# Tuning a nanobody against a Selenomonas VRR-NUC protein

The target is a VRR-NUC domain-containing protein from Selenomonas: MTEKQVERKFVKAVKEAGGLAMKFVSPGRIGVPDRIVLMPDGRIAFAEIKRPGGKLRRAQEAAHREIRTMGFPVCVIRSDTDIRTFCEFFFDA

The starting binder is a nanobody: QGQLVESGGGLVQPGGSLRLSCADAGSTFGTDGLAWYRQAPGKERELVARIRWNGRINYADFVKGRFTISRDNAKSTLYLQMNSLKPEDTAMYYCARWRLSGDSLNSYWGQGTRVTVSA

Predicted complex (target, then binder):
């Protein structure tokens, strides 16, 4: 399963759960997560999309830690299992 | 690492009550997602009640008004108070926990406790 396939499945699963997984871009800041996930209850989480076996770069690890320190969840999504677990945790799936 | 252990199941007459417990002696629940699921013979597992990571509680439509989910973080124990039980509530009941550690989100499941509601 490619990274693009993981991302397509993730975006679809989030939409079916009632959320919105938008592309996240922060010009001038490297390593930010690929997606910001909006939830109907007014909460957000971030998701980094990787192919199965994909590893985070050092810049990604650093950016994710900073975001988590500010109190926002950041999850890495590599598989169907990760997608299902994400939706179970953040939504009523 | 704790292991989830359900208890409190049993045989009860229609209209009766049971209180299910789920303990994890090795950790606190903190900001974990917590839920009760059930699986009746020949059916798929289904959500009964959930306490989400943000504290919000959700109940399945079939439960509304009869069951109450709660937790005691000091005792690391999740509860399901079940009132007005019906034969349709007969199932294996499972406790589940989701924990986000860094960027890794994992789920943990107990072995279940059986509830039988029969006339």

The nanobody's CDR2 loop meets the target around D41, R43 and the C-terminal stretch from E88 to A93. Its CDR3 loop lies along target residues P73 to V76 and the helix carrying T85, E88 and F89. Numbering runs sequentially along each chain, without an antibody scheme.

All structures and binding effects here are computed, not measured.

## CDR3 and CDR2 across the site

Binder L105 rests against the target's C75, T85 and F89. Does L105→T help or hurt? It hurts predicted binding badly, and the variant cannot be placed reliably on the target. Threonine is shorter and more polar than leucine, so it probably covers this greasy patch poorly.

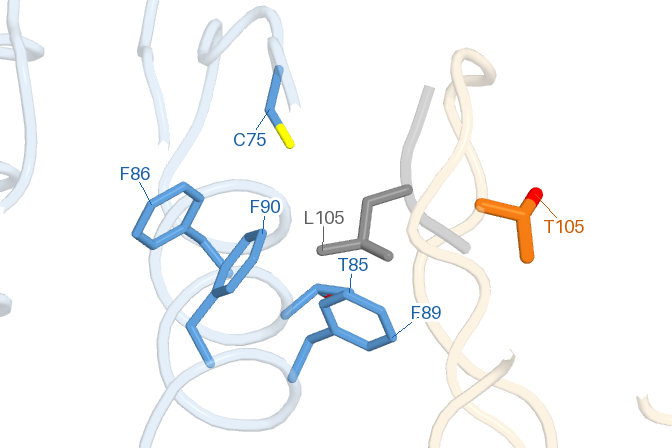
L105→T, overlaid on the earlier pose near target C75, T85 and F89, with the old side chain gray, the new one orange and target residues blue. Dashes in these pictures mark polar contacts in a single prediction; the description keeps to bonds found in a majority of the models.

Binder N54 hydrogen-bonds to target D41 and touches R43, while binder L100 covers target P73 and C75. Where does N54→Q with L100→E rank? Below the starting design in predicted binding, with no dependable pose. Burying a charge at 100 could be costly, though the round cannot separate the mutations.

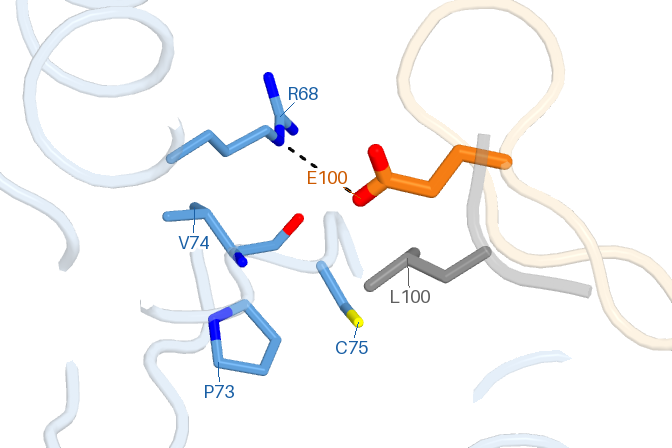
L100→E beside target R68, P73 and C75.

Binder R52 forms salt bridges with target D41 and D92 and a hydrogen bond to the F90 backbone. Binder D103 touches target C75 and pairs backbones with V76. Does R52→W with D103→W make a better binder? No, it is predicted to be far poorer, and its placement is uncertain. Two bulky rings may fit badly where charged side chains sat.

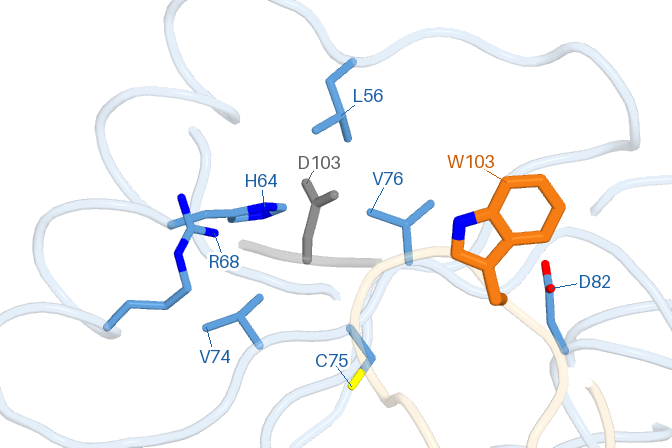
D103→W, overlaid on the earlier pose near target H64, R68 and V76.

Would binding suffer with D103→R and L105→F, which alter the residue beside target V76 and the leucine on target C75, T85 and F89? Yes, predicted binding suffers severely, and no trustworthy pose emerges. Charge reversal near target R68 or crowding by the larger ring could be responsible. The starting design remains the best design so far.

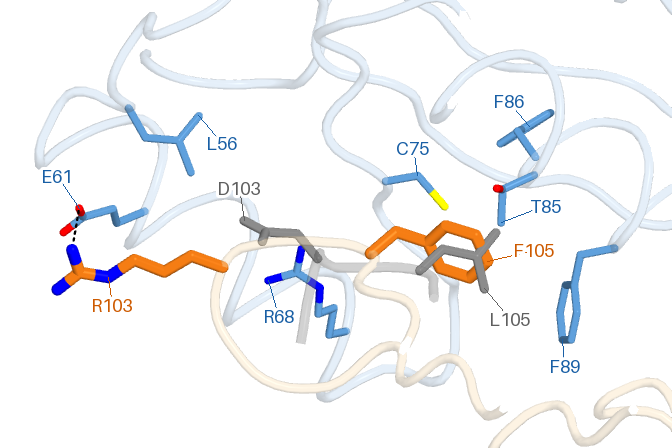
L105→F and D103→R among target R68, C75, T85 and F89.

## The helix face and the CDR2 turn

Binder S107 only grazes target T85. Does S107→K compromise binding? No, it brings a large predicted improvement. The lysine forms a salt bridge with target E88, probably because it has the reach and charge that serine lacks. Elsewhere, binder D103 gains a hydrogen bond to target H64 and binder L105 reaches target F86, while binder R52 loses its bridge to target D41. K107 is carried forward.

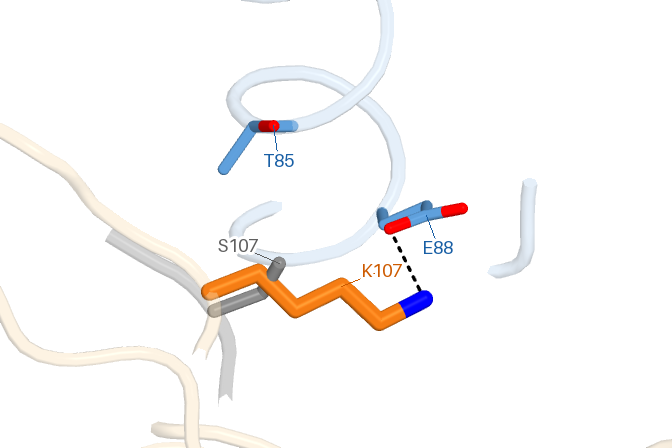
S107→K beside target T85 and E88.

Binder W53 nestles among target M39, R43, F89 and F90, and binder N54 hydrogen-bonds to target D41. Do W53→Y and N54→Q together help or hurt? They hurt predicted binding. Y53 touches target P73, F89 and F90 and pairs backbones with F89, but leaves M39 and R43. Q54 trades the D41 bond for contact with target R43. These losses, along with binder D103's bond to target H64, may outweigh the gains.

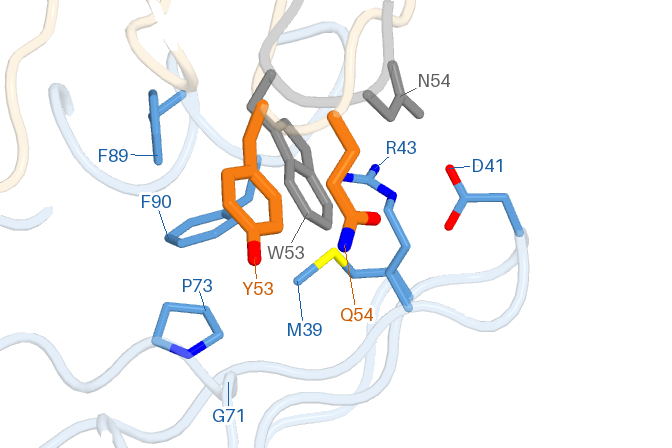
W53→Y and N54→Q near target M39, D41, R43 and F89.

Binder R56 brushes target D41 and D92, while binder K107 pairs with target E88. How does R56→Y with K107→R rank? Far below the best design so far in modelled binding. Y56 hardly reaches target R43, and R107 keeps the E88 bridge but approaches the target's positive R84. Binder R50, N54 and D103 also lose hydrogen bonds. Repulsion at 107 and lost charge at 56 are both plausible causes.

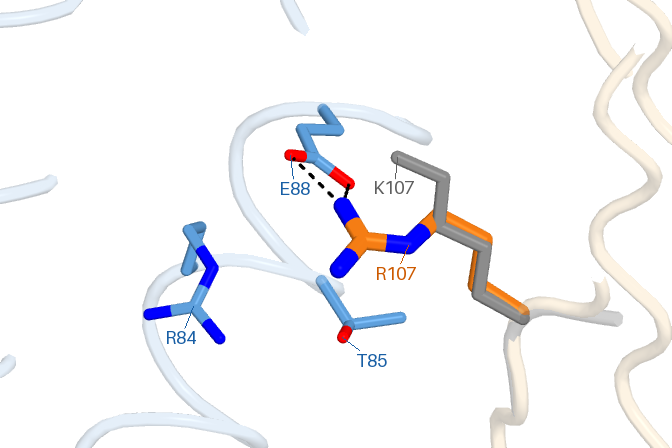
K107→R beside target R84, T85 and E88.

Binder T31, in CDR1, has no lasting target contact, and binder N54 still bonds to target D41. Is the version with T31→N and N54→Q a better binder? Yes, it is predicted to be, and both mutations are kept. N31 only skims target F89, and Q54 leans on target R43. Binder W53 gains backbone hydrogen bonds with target R43 and F89, although binder R52 loses its bridge to target D92. CDR2 may be seated better, but neither mutation can be credited alone.

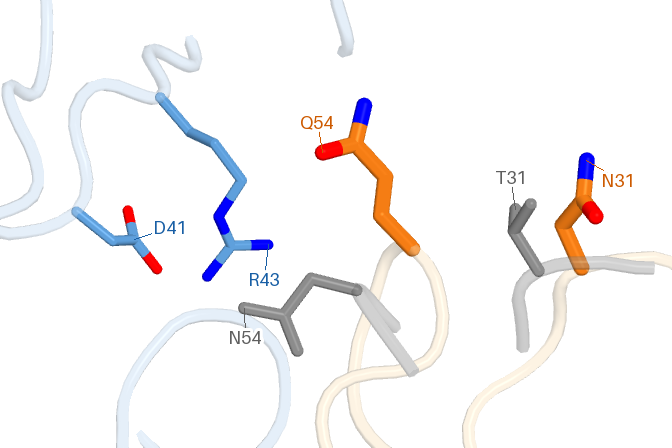
N54→Q and T31→N, shown with target D41 and R43.

## CDR3 along the target strand

Binder L100 covers target P73 and C75, and binder D103 pairs backbones with target V76. Would binding suffer under L100→A and D103→Y? Yes, the predicted loss is large, and the pose is unresolved. Alanine probably leaves nonpolar surface uncovered, while tyrosine may crowd the strand.

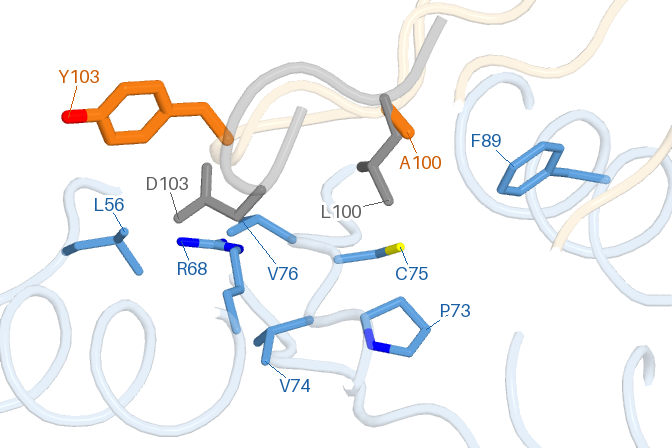
D103→Y and L100→A near target R68, P73, C75 and V76.

Does D103→E alone, lengthening the acid beside target V76 by one carbon, compromise binding? Yes, computed binding weakens. Yet E103 keeps the backbone pairing, adds contact with target V74 and C75, and forms a salt bridge with R68. Binder N58 loses some contact with target D92, but the contacts do not really explain the result.

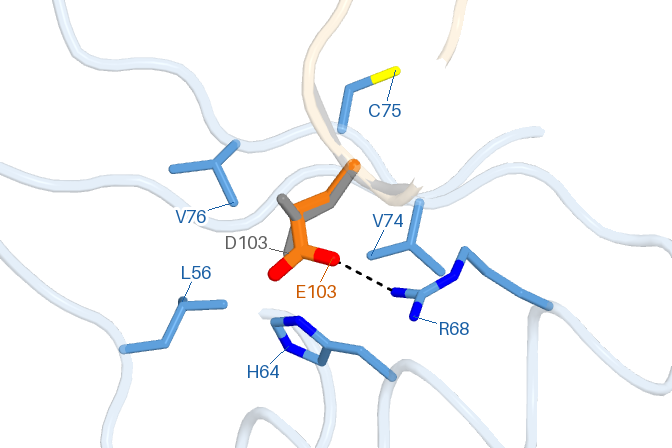
D103→E beside target H64, R68 and V76.

Binder N58 hydrogen-bonds to target D92, and binder L105 sits on target C75, T85 and F89. Do N58→K and L105→N help or hurt? They hurt predicted binding greatly. K58 touches D92 without a hydrogen bond or salt bridge, and N105 holds no stable contact. As with threonine earlier, a polar residue probably suits position 105 poorly, though K58 may share the blame.

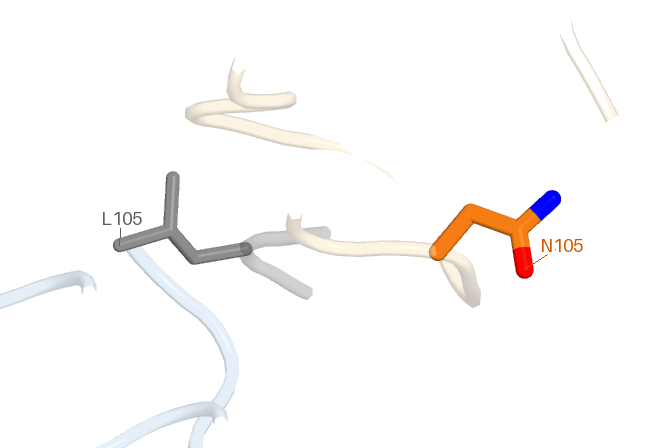
L105→N, with the old binder overlaid on the new pose and no target residue near enough to draw.

## Around the target's F89 and R43

Binder R52 now lies against target F89, F91 and D92 and bonds to the F90 backbone. Binder W53 spans target M39, R43, P73, F89 and F90. Where does R52→K with W53→Y rank? Below the best design so far in predicted binding. K52 gains a salt bridge to target D92 but loses the F90 bond, and Y53 no longer reaches target M39. Binder N58 also lets go of D92. Lysine may be unable to reproduce arginine's hydrogen bonding here, although its effect is not isolated.

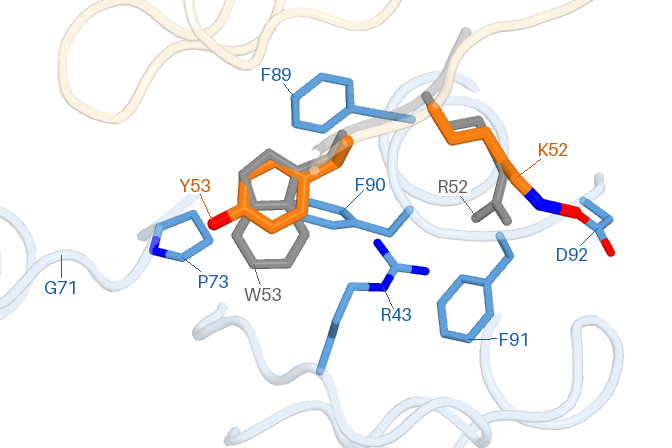
W53→Y and R52→K among target R43, F89, F90 and D92.

Binder N31 skims target F89, while binder W98 presses on target T85, E88 and F89 and hydrogen-bonds to E88. Does N31→M with W98→N give a better binder? No, it is expected to be far poorer, and it has no reliable placement. Losing tryptophan's broad ring seems the likelier cause, but methionine could contribute.

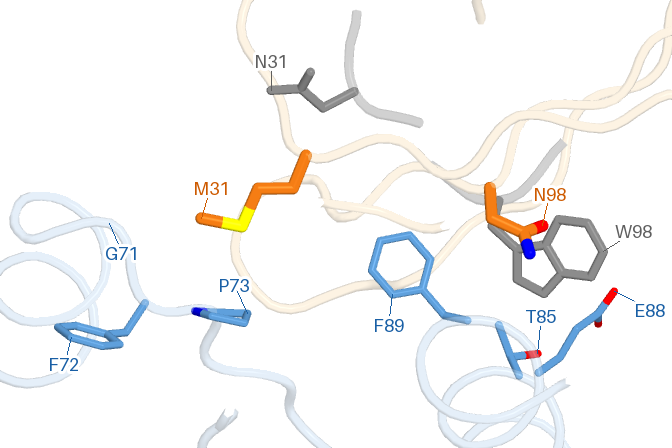
W98→N and N31→M near target P73, T85, E88 and F89.

By this round, binder R56 lies against target D41 and R43 and forms a salt bridge with D41. Would binding suffer with R56→S? Yes, predicted binding falls sharply. Serine makes no persistent contact, binder R52 loses its bond to the target F90 backbone, and binder W53 slips off target M39. A long, positive side chain here may help position the surrounding loop.

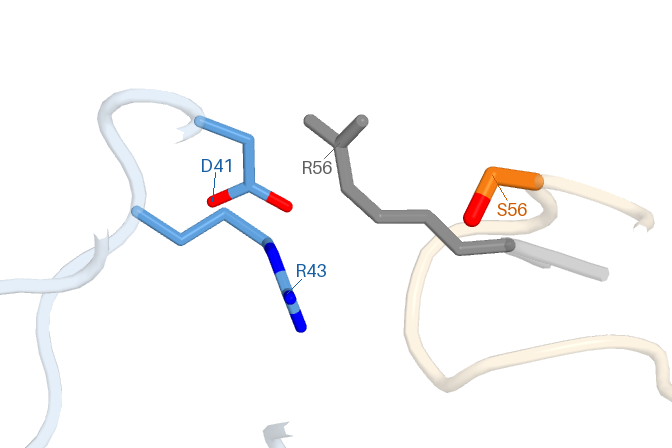
R56→S beside target D41 and R43.

Binder W53 occupies the patch around target M39, F89 and F90, and binder R56 bridges to target D41. Does W53→Y with R56→K compromise binding? No, it is a predicted improvement, and both mutations are carried forward. This time Y53 touches target M39, R43, P73, F89 and F90, as tryptophan did. K56 rests against target R43 despite their like charges, and the D41 bridge is gone. The contacts offer no clear reason for the gain. Since Y53 also appears in weaker variants, its value may depend on its neighbors.

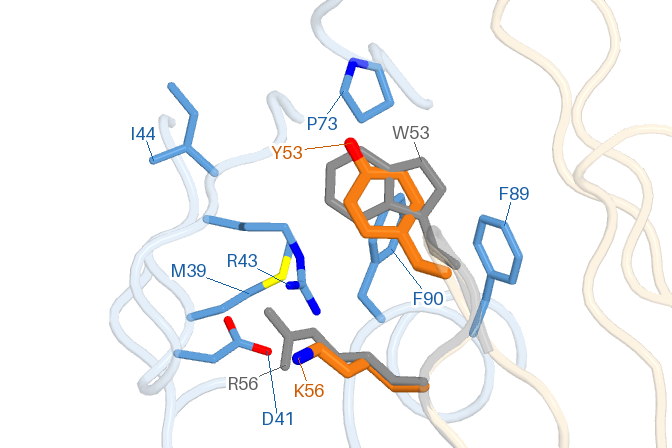
W53→Y and R56→K among target M39, D41, R43, F89 and F90.

Binder R52 touches target F89 and F91 and bonds to the F90 backbone, while binder L100 covers target P73 and C75. Do R52→S and L100→D help or hurt? They hurt modelled binding severely, leaving no credible pose. Serine probably lacks the reach for that bond, and aspartate would bring charge to a nonpolar patch. Either could explain the drop.

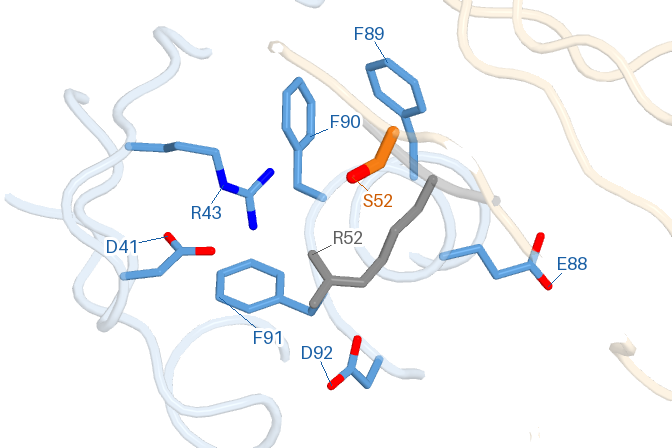
R52→S near target F89, F90, F91 and D92.

## What this target wants

The best design overall carries T31→N, W53→Y, N54→Q, R56→K and S107→K. Its interface is modelled with confidence, and it is predicted to bind far better than the starting nanobody.

Its sequence is: QGQLVESGGGLVQPGGSLRLSCADAGSTFGNDGLAWYRQAPGKERELVARIRYQGKINYADFVKGRFTISRDNAKSTLYLQMNSLKPEDTAMYYCARWRLSGDSLNKYWGQGTRVTVSA

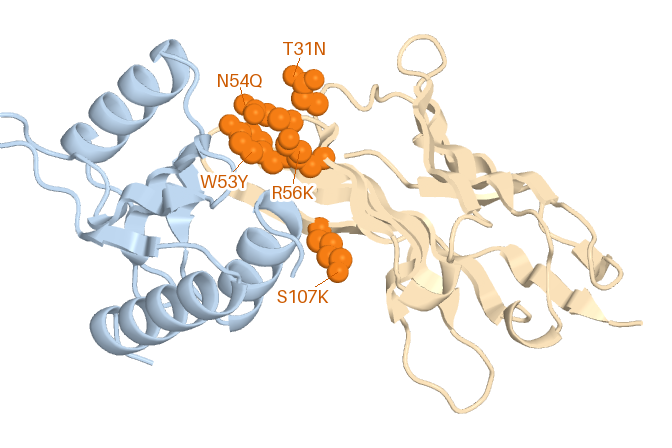
The whole final complex, with the target pale blue, the binder pale orange and side chains that differ from the start as orange spheres.

The predictions favor a nonpolar center, with binder W98, L100 and L105 covering target P73, C75, T85 and F89, and an aromatic residue at binder 53 reaching target M39, F89 and F90. At the edge, they favor lysine at binder 107 opposite target E88, the only gain traced to a single mutation. At binder 103, where the backbone pairs with target V76, aspartate is preferred even over glutamate.

In CDR2, they favor arginine at 52, bonded to the target F90 backbone, and a long, positive side chain at 56, with lysine doing best alongside Y53. Binder R50 and N58 add hydrogen bonds to the target's C-terminal stretch, though R50 is never varied and N58 never alone. Binder N31 and Q54 are supported only as a pair.

The predictions argue against small polar residues at binder 56 and 105. Less directly, because the evidence comes from paired mutations, they discourage shrinking W98, shrinking or charging L100, replacing R52 and adding bulk at 103. An extra salt bridge is not enough by itself, since variants with E103 or K52 gain one and are still predicted to bind more weakly.